# Fitting a minibinder to an RIIa domain-containing protein

The binding site on this RIIa domain-containing protein from Trypanosomatidae poses a problem of mixed chemistry. Its helices expose aliphatic and aromatic side chains, with charged groups and a loop alongside. A binder must cover the oily surface while leaving polar groups a partner or access to water.

Target sequence: MSGKAPAPLRLRSLKKEDLNYEGRVRAEKHKDELIMDYTAYLAAHPEITPLLHDIMQHLLVQKPDRPLEAMSEFVRTRTSSSL

Starting binder, a helical protein of 71 residues: SSKEELVEMAKEAAKAGIREAEKAGKSGKEKLEFFEEAYKIIEEFENSDMSDEKAELLLFLILQLIKEEKQ

The predicted pose of the binder on its target:
Amino acid sequence: MSGKAPAPLRLRSLKKEDLNYEGRVRAEKHKDELIMDYTAYLAAHPEITPLLHDIMQHLLVQKPDRPLEAMSEFVRTRTSSSL
Amino acid sequence: SSKEELVEMAKEAAKAGIREAEKAGKSGKEKLEFFEEAYKIIEEFENSDMSDEKAELLLFLILQLIKEEKQ
């Protein structure tokens, strides 16, 4: 089932199981810091979340074969025409 | 990397949502479609050529949307 590693992105970069106990604690703390940082970023830019929510709803309704392409078109259409 | 951590978190959240929606049968059908599409989008962001910073922001948002949908 798993074919191959067709892209470097399939690399198991440093994962929790590759770390000892102290490394696992550090990895979990880093994840918490990421969540906190992005949460603060979105709170400081309140217009971003509604836009991304609309993008995601669009993708979930359309179920495109190429989500990134559909997202780019959606954003382009909104930024060029709507007021 | 931060991108890989966000991918891991988002995929795990989507897979958990898929399992819960499947247990709900017909009443979980809309949620199942949501979580399956979310998983597809996560993979698209993972494999994209966009900057890691942009991918991370989008992965973080999709993670939050998955969490909201599960509630």
């Amino acid at each position: 089932m798993s074919g191959k590693a067709p892209a470097p992105l399939r690399l198991r970069s440093l994962k929790k199981e590759d770390l000892n106990y102290e490394g696992r604690v550090r990895a979990e703390k880093h994840k918490d810091e990421l969540i906190m940082d992005y949460t603060a970023y979105l709170a400081a830019h309140p217009e971003i979340t509604p836009l991304l929510h609309d993008i995601m709803q669009h993708l979930l309704v359309q179920k495109p074969d190429r989500p990134l392409e559909a997202m780019s078109e959606f954003v382009r259409t909104r930024t060029s025409s709507s007021l | 990397s931060s991108k890989e951590e966000l991918v891991e978190m988002a995929k795990e959240a989507a897979k958990a949502g898929i399992r819960e929606a499947e247990k709900a049968g017909k009443s979980g059908k809309e949620k199942l479609e949501f979580f399956e599409e979310a998983y597809k989008i996560i993979e698209e962001f993972e494999n994209s050529d966009m900057s890691d910073e942009k991918a991370e922001l989008l992965l973080f948002l999709i993670l939050q949307l998955i969490k909201e949908e599960k509630q």

All structures, and the effect of every change, are computed rather than measured. Each trial modifies the best design so far, called the parent. At the start, binder helix 1 lies near target K31 and L34, helix 2 runs past target L60 and the loop containing P67, and helix 3 spans target Y38 to M56.

## Trial 1: F45->I + L57->F

Predicted binding strength for the F45->I + L57->F variant is far higher than for the starting design. In helix 3, F57 meets target Y38 and Y41 as leucine did, but offers them an aromatic ring. In helix 2, the smaller I45 keeps target L68 and releases M71. The binder shifts, bringing its F34 and E37 against target M56. Either change could drive the gain, and both pass into the new parent.

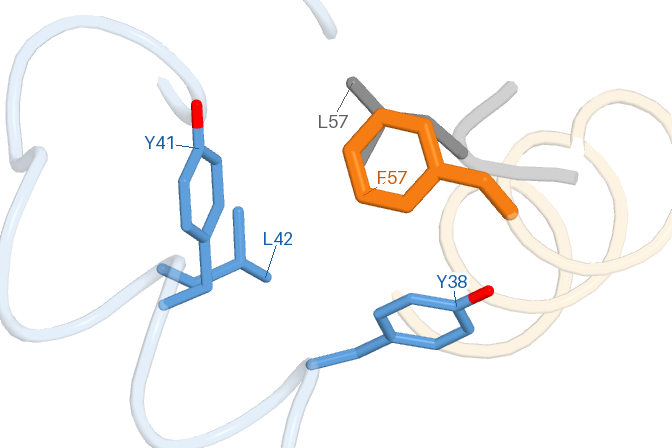
Binder L57->F beside target Y38, Y41 and L42, with the old side chain gray, the new one orange and target residues blue. Only one of the repeated predictions is pictured each time, with dashes for its possible hydrogen bonds; some don't hold up in repeat predictions, and the text doesn't count them.

## Trial 2: E37->I + F57->Y

E37->I + F57->Y sends predicted binding sharply down from the parent. There, E37 in helix 2 lies against target M56, L59 and L60, and F57 against target Y38 and Y41. The variant cannot be placed reliably, so the effects of a branched side chain and an added hydroxyl remain unresolved. Neither change is kept.

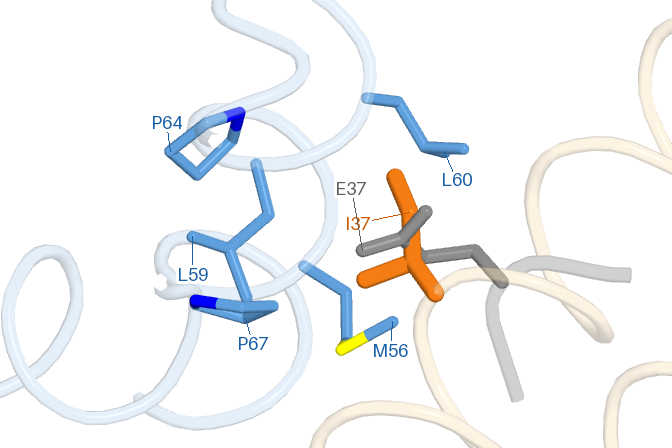
Binder E37->I near target M56, L59 and L60.

## Trial 3: E5->L + A38->P

As a result of E5->L + A38->P, modelled affinity decreases greatly, and the parent stands. L5 still touches target K31 and removes a like charge near target E28, while P38 rests against target M56. These contacts look harmless. The likelier culprit is proline, which lacks the amide hydrogen needed to continue helix 2 smoothly.

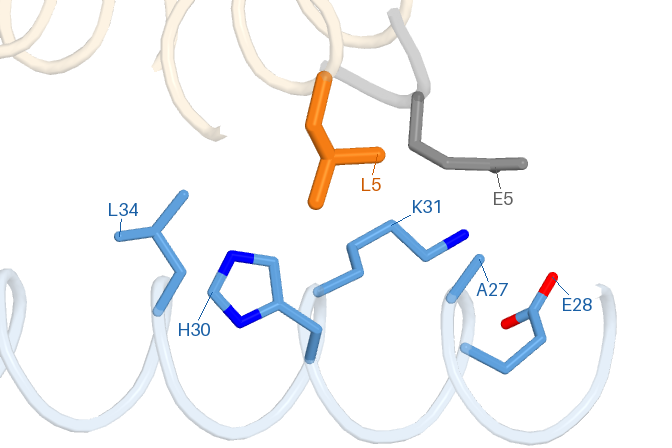
Binder E5->L near target E28 and K31.

## Trial 4: M9->E + E56->S

The polar substitutions M9->E + E56->S are predicted to strengthen binding. In helix 1, methionine merely touches target K31, whereas E9 forms a salt bridge with it. In helix 3, S56 withdraws a carboxylate from target L34 and only grazes Y38. Pairing a charge and clearing another from an oily patch could each help. This variant becomes the parent.

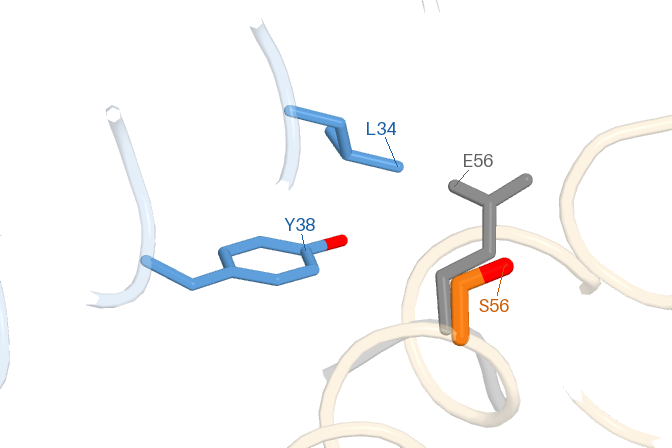
Binder E56->S beside target L34 and Y38.

## Trial 5: I41->V

With I41->V, computed binding holds about steady. Shorter by a carbon, this helix 2 side chain leaves target M56 and L59, keeps P67 and picks up M71. The hydrophobic contacts gained may offset those lost. The parent retains I41.

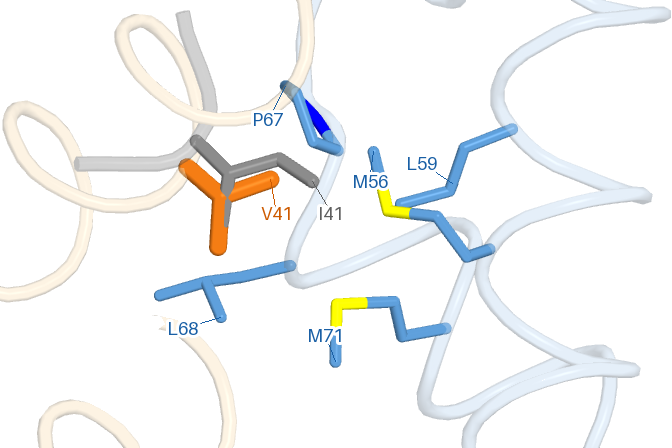
Binder I41->V among target M56, L59, P67 and M71.

## Trial 6: E33->V + E53->Y

Modelled binding strength for E33->V + E53->Y is lower than for the parent. V33, like the glutamate, only skims target L60 and K63. Y53 settles against target L34 and Y38, where E53 made little contact. Binder E37 loses target L59, but the contacts give no clear explanation. The pair is dropped.

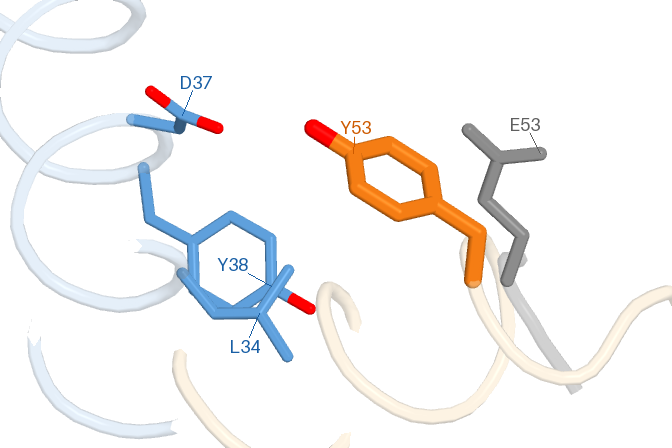
Binder E53->Y near target L34, D37 and Y38.

## Trial 7: E44->Y

E44->Y on the binder takes predicted binding far below the parent's. E44, in helix 2, lies against target R66 and L68 and hydrogen-bonds to the L68 backbone. Tyrosine yields no dependable bound structure; its bulky ring probably cannot reproduce the carboxylate's fit. E44 stays.

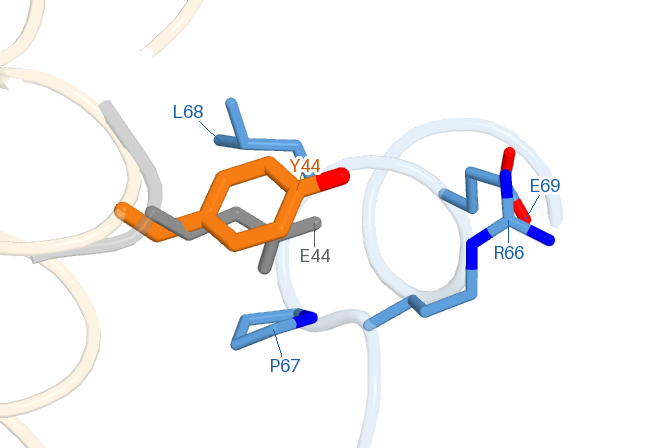
Binder E44->Y beside target R66, P67 and L68.

## Trial 8: E44->I + E68->S

As a result of E44->I + E68->S, expected affinity falls steeply. Isoleucine's side chain cannot hydrogen-bond to the target L68 backbone, and serine may be too short to keep the bond from binder E68, in helix 3, to target H53. The variant's placement is uncertain, so both explanations are inferences. The parent is unchanged.

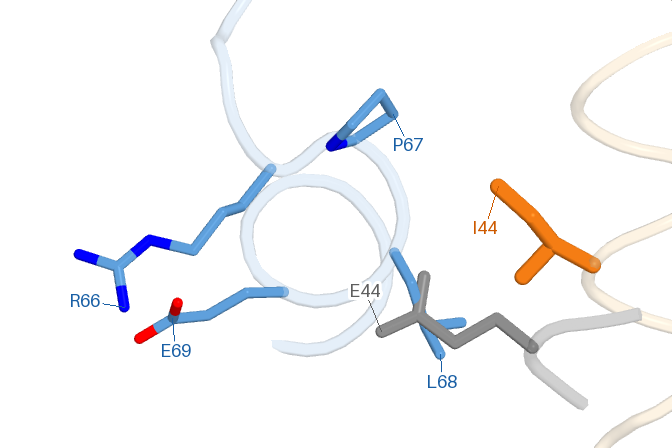
Binder E44->I near target R66, L68 and E69.

## Trial 9: F57->I + L61->P

The helix 3 changes F57->I + L61->P greatly weaken predicted binding. I57 scarcely reaches target Y38 and Y41, which the ring covered. P61 keeps leucine's contacts with target L42 and L52 but may distort the helix: farther along, binder L65 loses target M56, and binder E68 its bond to target H53. Both changes are discarded.

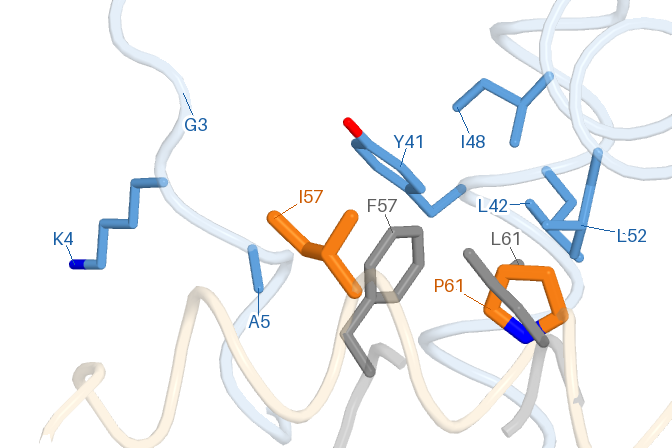
Binder F57->I + L61->P near target Y41, L42, I48 and L52.

## Trial 10: E37->L + L61->E

With E37->L + L61->E, modelled binding weakens. L37 preserves contact with target M56, L59 and L60 and adds P67. E61 loses target L42 and puts a charge beside L52. The cost of stripping water from that carboxylate is a plausible cause, though the pair does not isolate it. The parent stands.

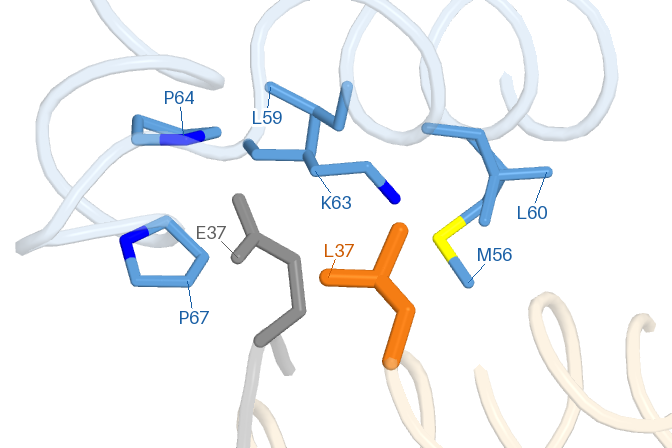
Binder E37->L among target M56, L59, L60 and P67.

## Trial 11: L65->R

Predicted binding strength for L65->R is roughly level with the parent's. This helix 3 position keeps target L52 and trades M56 for H53. Arginine's long aliphatic stem may stand in for leucine while its charged tip stays hydrated. L65 is retained.

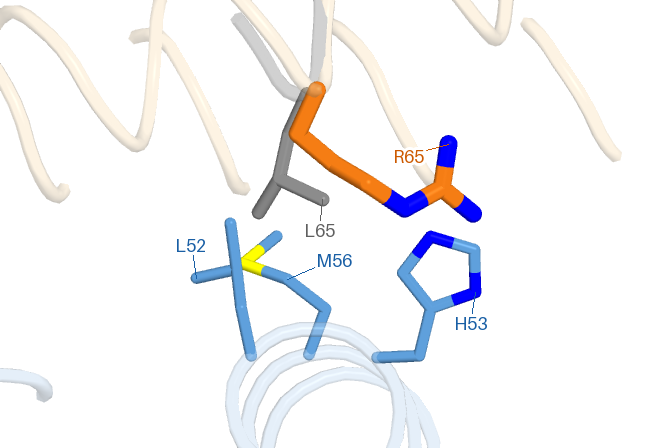
Binder L65->R beside target L52, H53 and M56.

## Trial 12: S56->N + L61->Q

S56->N + L61->Q drives computed binding sharply down. N56 reaches target L34 and Y38 more fully than serine, while Q61 keeps target L52 but loses L42. Both press polar amides against largely hydrophobic surface, which may explain the loss. Neither is carried forward.

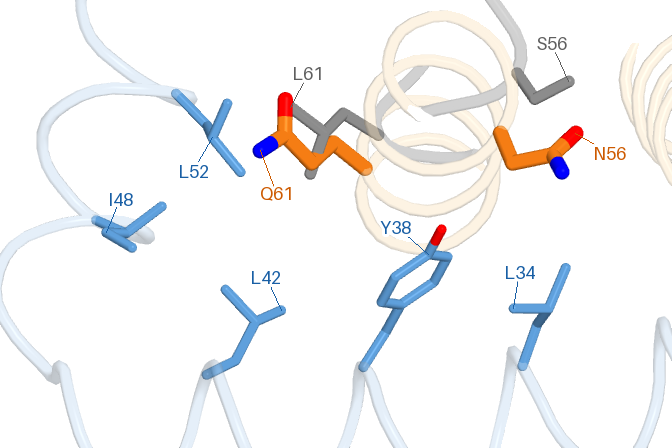
Binder S56->N + L61->Q near target L34, Y38, L42 and L52.

## Trial 13: I41->L

As a result of I41->L, predicted affinity increases. The side chain leaves target M56 and L59, keeps P67 and gains L68. Binder M50, in a loop, also closes on target L68. Since leucine and isoleucine are isomers, shape probably matters: branching farther from the backbone seems to suit this spot better than isoleucine or valine does. L41 enters the parent.

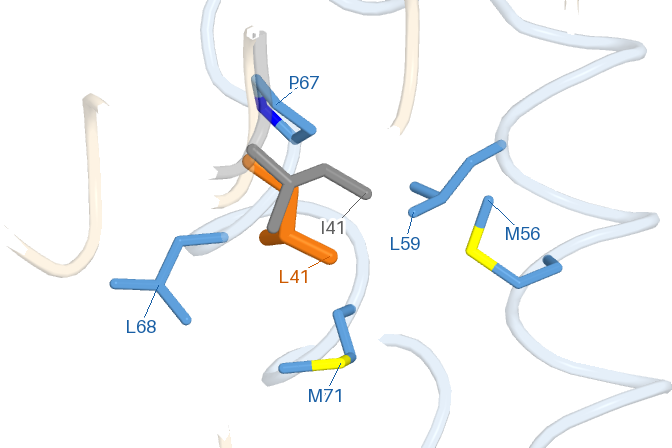
Binder I41->L among target M56, L59, P67 and L68.

## Trial 14: K40->N

The shortening change K40->N weakens modelled binding. Lysine extends from helix 2 along target P67 and hydrogen-bonds to the P64 backbone. Asparagine loses that bond and only brushes P67, apparently for lack of reach. K40 stays.

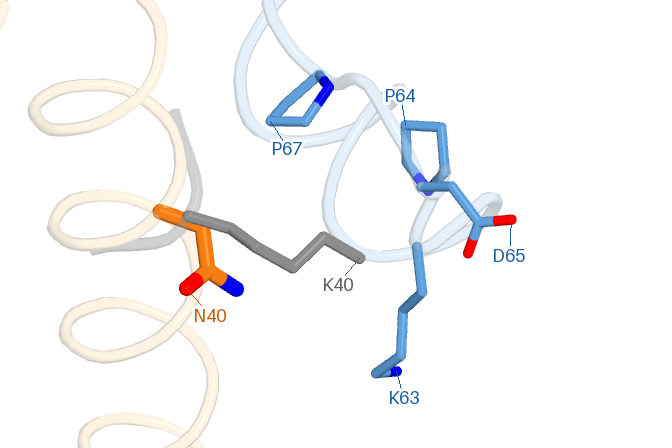
Binder K40->N beside target P64 and P67.

## Trial 15: E44->L

With E44->L, expected binding weakens severely, and no reliable complex emerges. Leucine would remove a like charge near target E69, but also the hydrogen bond to the target L68 backbone. Together with the tyrosine and isoleucine variants, this suggests that the bond outweighs the repulsion. The parent keeps E44.

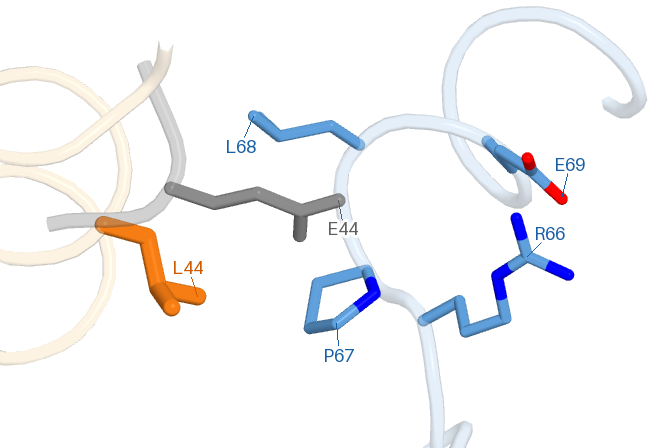
Binder E44->L near target R66, L68 and E69.

## Trial 16: F34->D + F60->V

Computed binding strength for F34->D + F60->V is far lower than for the parent. There, F34 in helix 2 covers target M56 and L60, and F60 in helix 3 covers target I35, Y38 and L42. The variant has no trustworthy placement, but replacing the rings with a charge and a short branch presumably sacrifices hydrophobic burial. Both phenylalanines stay.

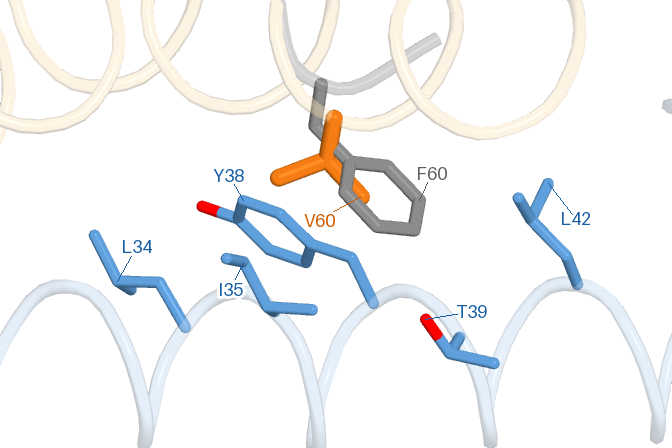
Binder F60->V near target I35, Y38 and L42.

## Trial 17: S2->Q + F60->V

S2->Q + F60->V brings predicted binding down. In helix 1, Q2 keeps serine's hydrogen bond to target H30 and adds packing against H30 and L34. V60 holds target I35 and Y38 but falls short of L42, the likelier source of the loss. The milder decline here hints that F34->D contributes in trial 16. The parent stands.

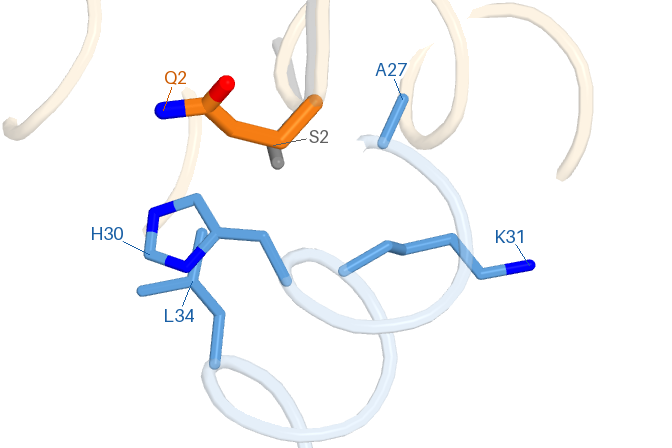
Binder S2->Q beside target H30 and L34.

## Trial 18: E37->H

As a result of E37->H, modelled affinity decreases greatly. Glutamate lies along target L59 and L60; histidine keeps L60 but exchanges L59 for K63. Its rigid ring may fit poorly, and it offers that lysine no negative charge. E37 is retained.

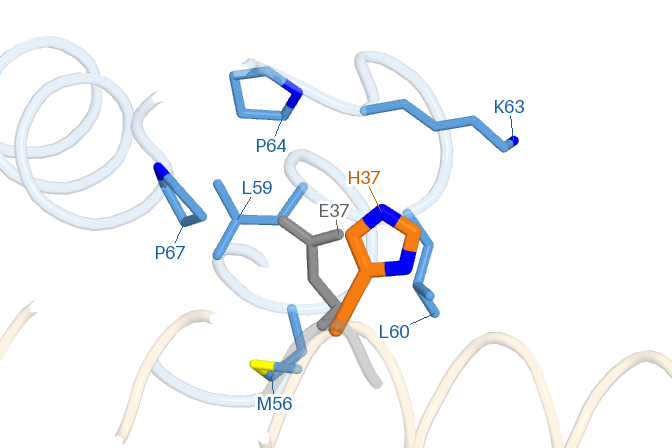
Binder E37->H near target L59, L60 and K63.

## Trial 19: F57->Y

The hydroxyl-adding change F57->Y greatly weakens predicted binding and is not kept. Either ring meets target Y38 and Y41, so the contacts do not explain the loss. The hydroxyl may be crowded or buried without a partner. This change alone could account for the decline in trial 2.

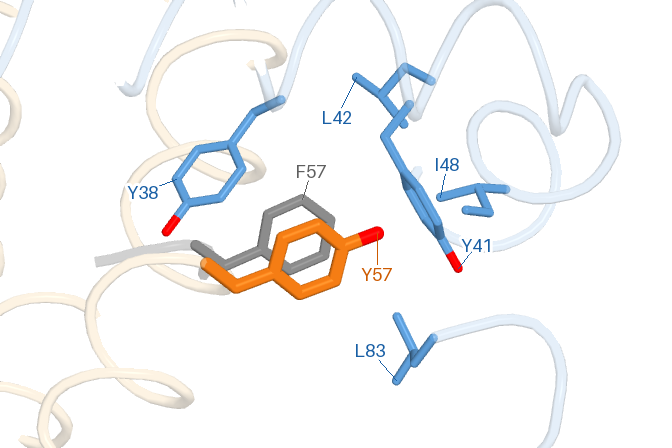
Binder F57->Y among target Y38, Y41, L42 and I48.

## What the target asks of a binder

The best design comes from trial 13 and carries M9->E + I41->L + F45->I + E56->S + L57->F. Its interface is confidently modelled, and its predicted binding is far better than at the start.

Final sequence: SSKEELVEEAKEAAKAGIREAEKAGKSGKEKLEFFEEAYKLIEEIENSDMSDEKASFLLFLILQLIKEEKQ

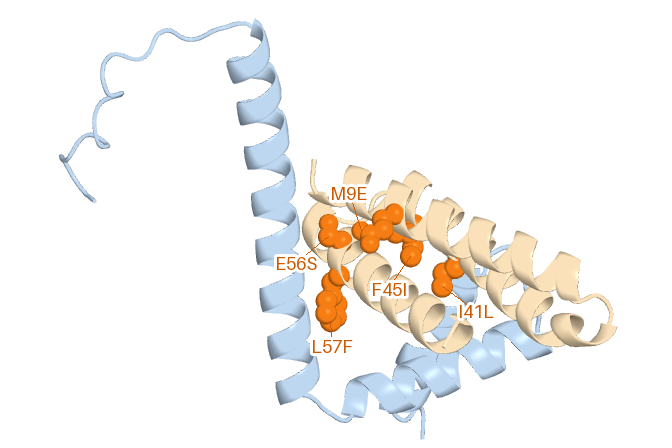
The final complex, with the target pale blue, the binder pale orange and side chains that differ from the start as orange spheres.

The predictions favor a hydrophobic face on binder helix 3: F57 against target Y38 and Y41, F60 reaching target L42, and L61 among target L42, I48 and L52. On helix 2, they favor F34 over target M56 and L60, with L41 and I45 at target L68. Single changes support the choices at positions 41 and 57; the others rest on paired changes.

Around this core, they favor long polar side chains that reach the target backbone, K40 and especially E44. The best design also keeps the flexible E37, pairs E9 with target K31 and has a small serine at position 56, while position 65 tolerates arginine. The predictions argue against tyrosine at 57, histidine at 37 and hydrophobic replacements at 44 and, less directly, against polar side chains at 61 and proline within the helices.